Scientist: The target is the 2'-5'-oligoadenylate synthetase 1 domain-containing protein from Amniota: MIHWFKTSFANSTEENKFPRLPSSYTVELLTIHLWELAGKPLLFSLVQGMRAVLKLLVRYAEIEVVWHRHYHPKFPIFVKVKQKHTRPFILDPANPTVNVCDTCNAWDEVALVARHSLLKPLFSGVRAEPPWLFTDDW

The starting minibinder is: SKQAMLEGIRGYMKFFRDFLRFSQGMHRWARAQLALVKAAPDSESPEGRAEKQQLRLMIDFFQEDIEDAQEILEFLREKMAEVEAQ

Colleague: The structures and binding effects here are model predictions, so experiments might show something different.

Scientist: Is binding up, down or flat after the binder mutations p.Phe62His and p.Glu64Asp?

Colleague: Flat, by prediction, so neither is kept. His62 only grazes target Met50, which phenylalanine rests against. Asp64 is shorter than glutamate but still negative, and preserves the salt bridge to target Lys120.

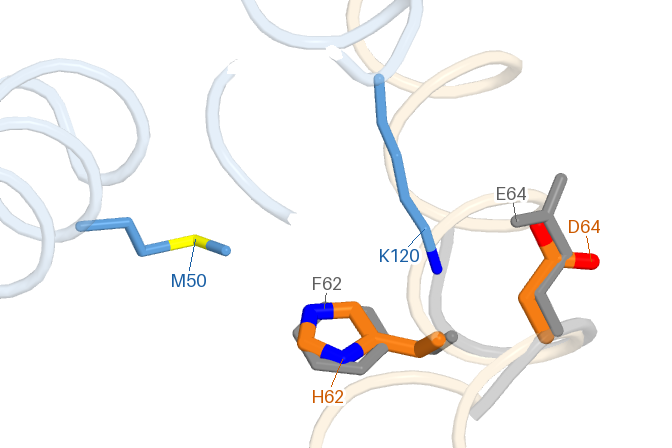
Binder p.Phe62His and p.Glu64Asp, with old side chains gray, new ones orange, and target Met50 and Lys120 blue. Only one of the repeated predictions is pictured each time, with dashes for its possible hydrogen bonds; some don't hold up in repeat predictions, and the text doesn't count them.

Scientist: Hypothetically, would p.Ile9Ala with p.Asp68Glu make binding worse or better?

Colleague: Neither, in the model, so the parent sequence stays. The smaller Ala9 still reaches target Phe9, which binder Met5 now touches too. Glu68 keeps contact with target Met1 but lets go of Ile2.

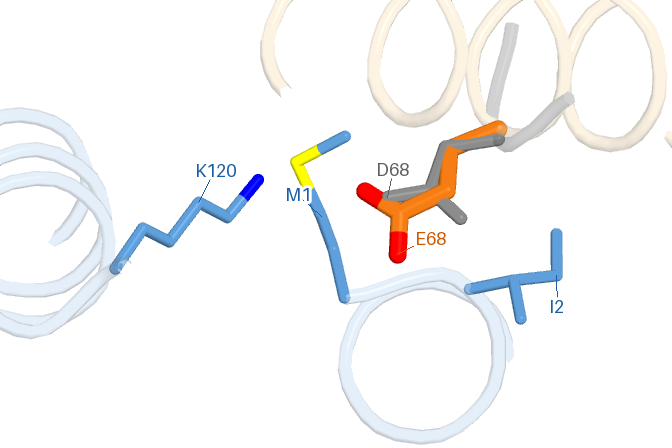
Binder p.Asp68Glu beside target Met1, Ile2 and Lys120.

Scientist: What's the verdict on p.Asp65Glu?

Colleague: Neutral: predicted binding is about the same, and it isn't kept. The longer acid loses the salt bridge to target Lys120 and only brushes target Met1. That bridge may be dispensable while binder Glu64 supplies another.

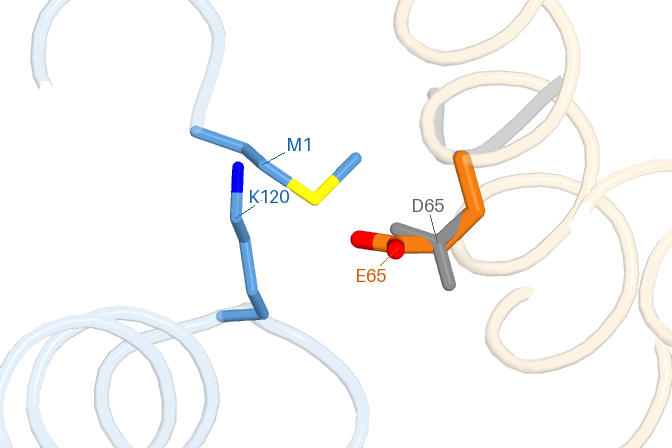
Binder p.Asp65Glu with target Met1 and Lys120.

Scientist: Would you expect p.Phe61Leu with p.Asp65Trp to help engage the target?

Colleague: No, they should hinder engagement, and both are dropped. Phe61 lies against target Met50, Ser117, Lys120, Leu122 and Phe123, whereas leucine reaches only Lys120. Trp65 trades a salt bridge for a glancing touch on target Met50. Losing the broad ring at 61 is a plausible cause, though this design can't separate the two.

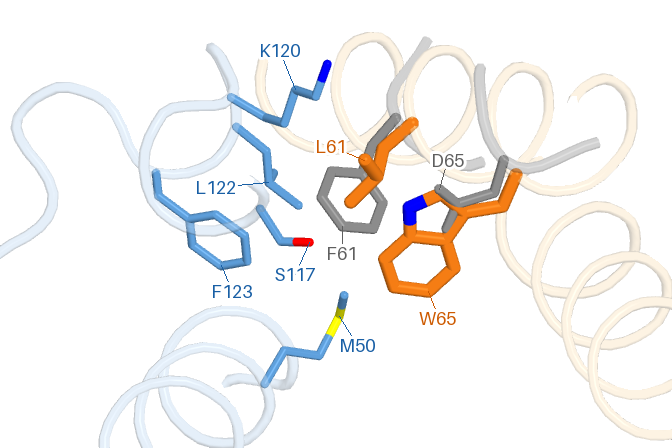
Binder p.Phe61Leu and p.Asp65Trp among target Met50, Ser117, Lys120, Leu122 and Phe123.

Scientist: Up, down or flat after p.Gln54Ser and p.Glu64Arg?

Colleague: Far down, in the prediction, so neither stays. The short Ser54 gives up most of glutamine's contact with target Val47. Arg64 replaces the salt bridge to target Lys120 with a like charge, which probably repels it. Either mutation, or both, could be responsible.

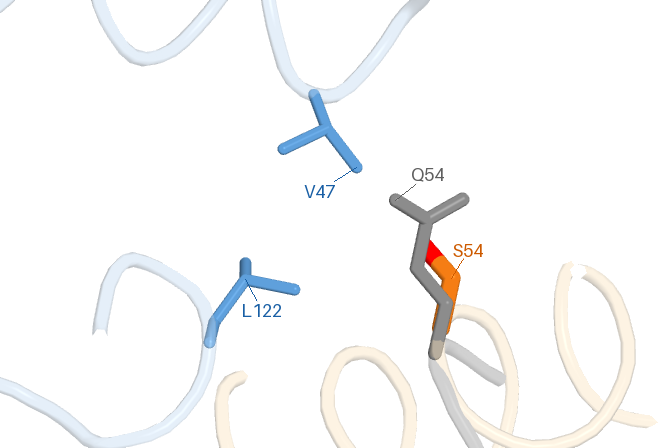
Binder p.Gln54Ser near target Val47 and Leu122.

Scientist: Would p.Phe16Trp make this binder worse or better?

Colleague: Neither, as modelled, and Phe16 remains. The larger ring keeps target Phe5 and exchanges Leu21 for Met1, perhaps an even trade of hydrophobic contacts. Binder Tyr12 also gains a hydrogen bond to target Ser12, without evident net benefit.

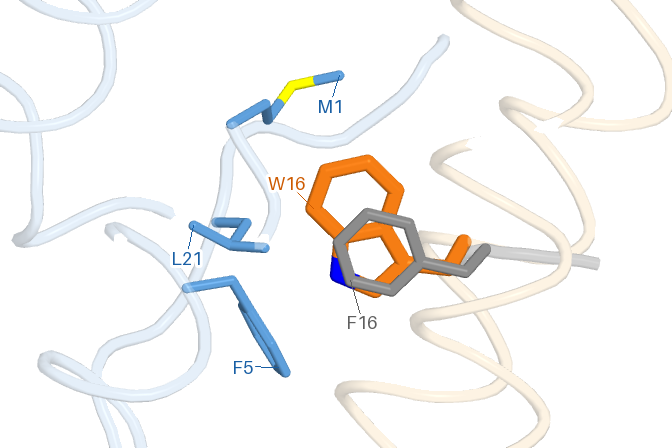
Binder p.Phe16Trp with target Met1, Phe5 and Leu21.

Scientist: What's the verdict on p.Phe15Asp with p.Asp65Gln?

Colleague: Neutral for predicted binding, so the parent sequence stands. Asp15 leaves target Leu21 and forms a salt bridge with target Arg20, while Gln65 loses the bridge to target Lys120. Some hydrophobic contacts elsewhere disappear too. The new charge pair may offset those losses.

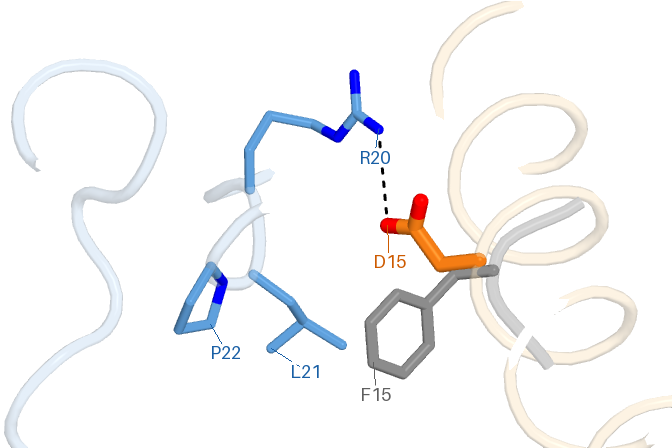
Binder p.Phe15Asp beside target Arg20, Leu21 and Pro22.

Scientist: Would you expect p.Leu76Ala to help?

Colleague: Yes, it should help, and this design becomes the parent sequence. Leu76, on the binder's second helix, rests against target Phe5 and Phe9, while alanine makes no lasting target contact. Binder Ile72 and Phe75 also lose target Met1 and Phe5, respectively. The contacts don't explain the gain; relief of crowding is one possibility.

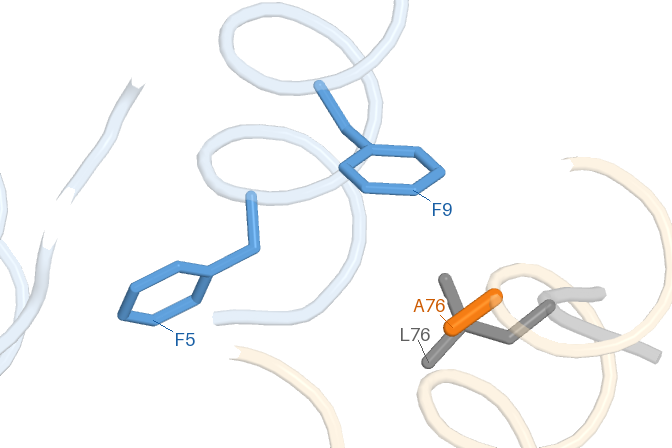
Binder p.Leu76Ala with target Phe5 and Phe9.

Scientist: Is binding up, down or flat after p.Glu64Arg and p.Ala76Val?

Colleague: Down, by prediction, so both are discarded. Val76 restores contact with target Phe5, but Arg64 again forfeits the bridge to target Lys120. Both designs carrying Arg64 fare worse, which casts suspicion on the charge reversal, though added bulk at 76 may also cost something.

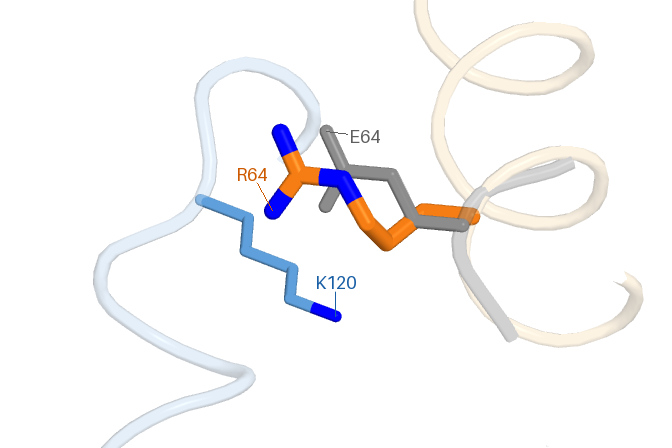
Binder p.Glu64Arg near target Lys120.

Scientist: Hypothetically, is binding worse or better with p.Phe75Tyr?

Colleague: Neither, in the model, and Phe75 stays. Both rings sit against target Lys6 and Phe9, so the added hydroxyl seems tolerated without contributing much.

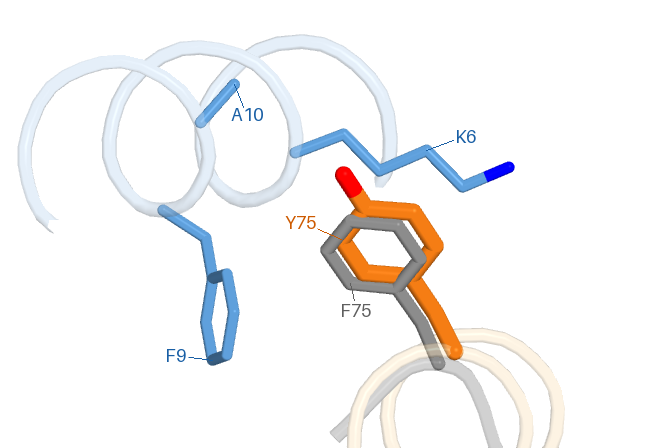
Binder p.Phe75Tyr beside target Lys6, Phe9 and Ala10.

Scientist: And the verdict on p.Asp68Met with p.Glu71Met?

Colleague: Neutral, with computed binding much the same, so neither is adopted. Met68 touches target Met1 and Met71 touches target Ile2, just as the acids do. Negative charge appears unnecessary here, yet more hydrophobic side chains reach no new partners.

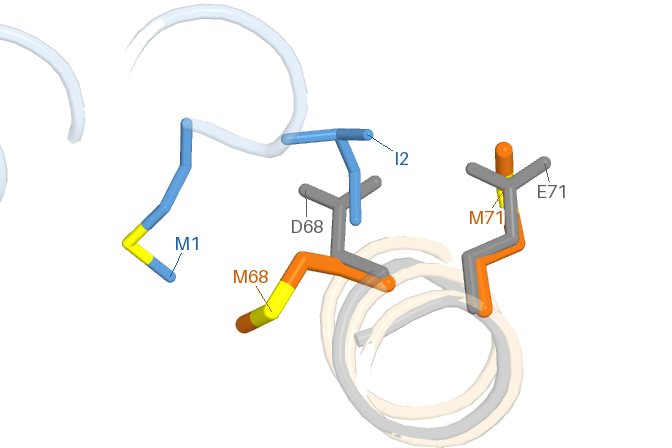
Binder p.Asp68Met and p.Glu71Met with target Met1 and Ile2.

Scientist: Should p.Ile72Leu help the binder engage?

Colleague: No, predicted engagement seems unaffected, and Ile72 remains. Leucine is the same size with different branching, and it covers the same target residues, Ile2 and Phe5.

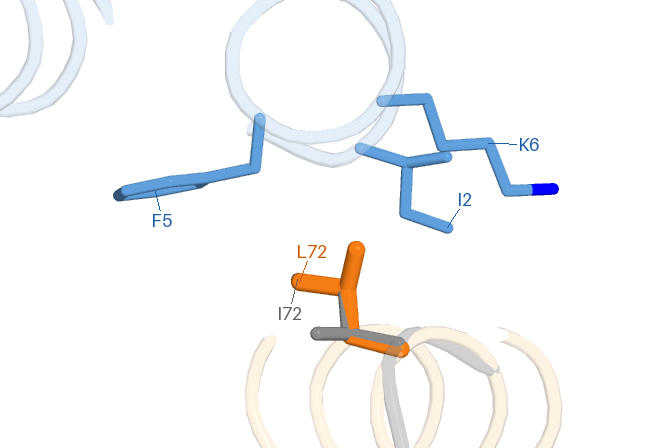
Binder p.Ile72Leu near target Ile2, Phe5 and Lys6.

Scientist: Up, down or flat after p.Ile9Phe?

Colleague: Flat, as computed, so it isn't carried forward. The new ring on the first helix keeps target Phe9 and adds target Phe18, while binder Tyr12 loses its contact with target Phe9. The packing may be more redistributed than improved.

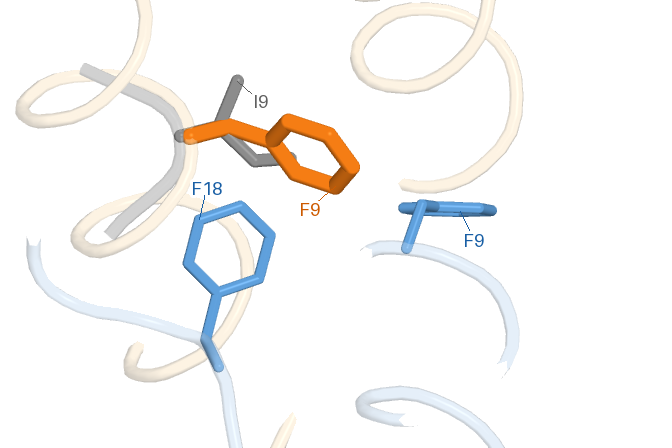
Binder p.Ile9Phe with target Phe9 and Phe18.

Scientist: Would p.Phe61Met make binding worse or better?

Colleague: Worse, by prediction, so Phe61 stays. Methionine retains target Lys120 and Leu122 but loses Met50, Ser117 and Phe123. This mutation stands alone, so the cost belongs to position 61. Like leucine, methionine is hydrophobic but apparently can't cover this patch as a broad, flat ring does.

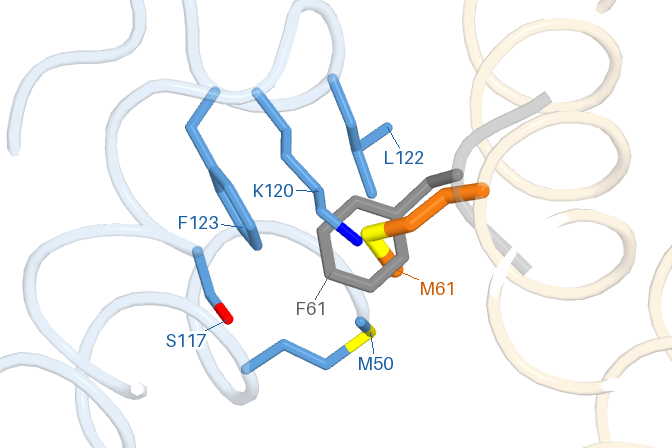
Binder p.Phe61Met among target Met50, Ser117, Lys120, Leu122 and Phe123.

Scientist: What's the verdict on p.Phe15Val with p.Gln54Asn?

Colleague: Unfavourable, with weaker predicted binding, and both are dropped. Val15 keeps target Leu21 but no longer reaches Pro22, while Asn54 loses target Val47. Both designs that shorten Gln54 fare worse, suggesting its reach matters, although each carries another mutation.

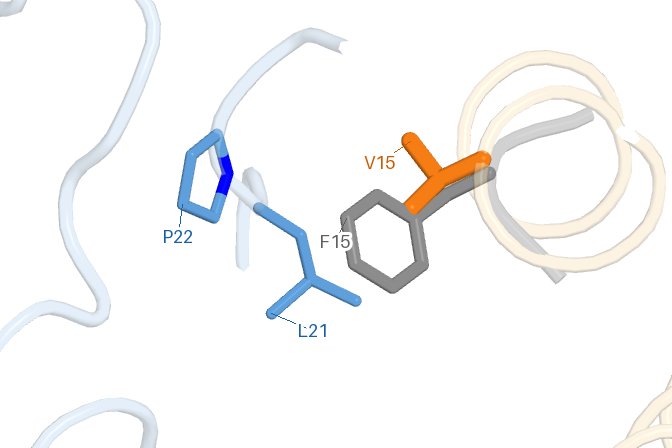
Binder p.Phe15Val beside target Leu21 and Pro22.

Scientist: Would you expect p.Tyr12Gly with p.Phe15Trp to help?

Colleague: Yes, they should help, and both join the parent sequence. Gly12 gives up tyrosine's contacts with target Phe5, Phe9 and Leu21. Trp15 rests on target Leu21 and hydrogen-bonds to the backbone of target Pro22, which phenylalanine, lacking a ring NH, cannot do. Elsewhere, binder Phe16 gains target Met1, and binder Asp65 loses its salt bridge. Glycine may make room for tryptophan one helical turn away, but neither mutation can be credited alone.

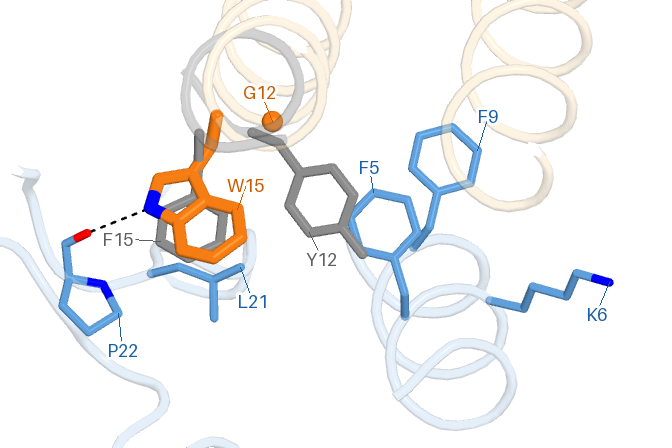
Binder p.Tyr12Gly and p.Phe15Trp with target Phe5, Lys6, Phe9, Leu21 and Pro22.

Scientist: Which design is best overall?

Colleague: The one combining p.Tyr12Gly, p.Phe15Trp and p.Leu76Ala. It is predicted to bind far better than the starting design, and its interface is modelled with confidence. Its sequence is: SKQAMLEGIRGGMKWFRDFLRFSQGMHRWARAQLALVKAAPDSESPEGRAEKQQLRLMIDFFQEDIEDAQEILEFAREKMAEVEAQ

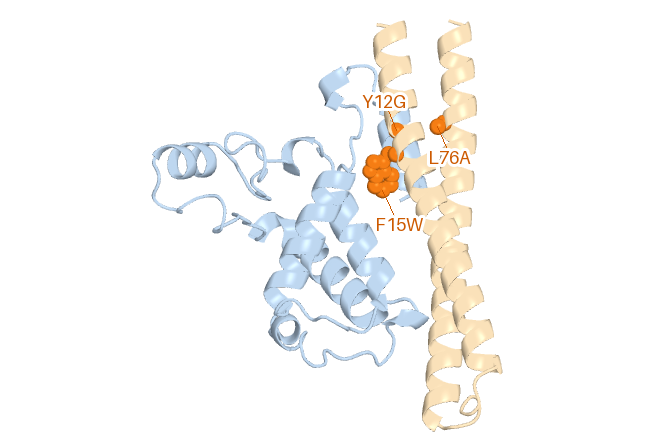
The whole final complex, with the target pale blue, the binder pale orange and side chains that differ from the start as orange spheres.

Scientist: So what does this target want from a binder?

Colleague: The predictions favour a largely hydrophobic face covering two patches. At one, the best-supported preference is an aromatic ring at binder position 61, spanning target Met50, Leu122 and Phe123, with binder Trp29, Leu57 and Met58 adding nonpolar contacts nearby. Paired mutations suggest keeping an acid at 64 for target Lys120, either glutamate or aspartate, and glutamine's length at 54 for target Val47.

At the other patch, binder Ile9, Phe16, Ile72 and Phe75 cover the target surface around Met1, Phe5, Phe9 and Leu21, and they accept some other hydrophobic or aromatic side chains. Here the predictions favour a small alanine at 76, and tryptophan at 15, bonded to the target backbone, together with glycine at 12. Binder positions 65, 68 and 71 seem not to need their charge.

They argue against replacing the ring at 61 with leucine or methionine and, less certainly, against a positive charge at 64 or a shorter side chain at 54. Nor do they reward bulk for its own sake, since both predicted improvements involve giving up a side chain's contacts with the target.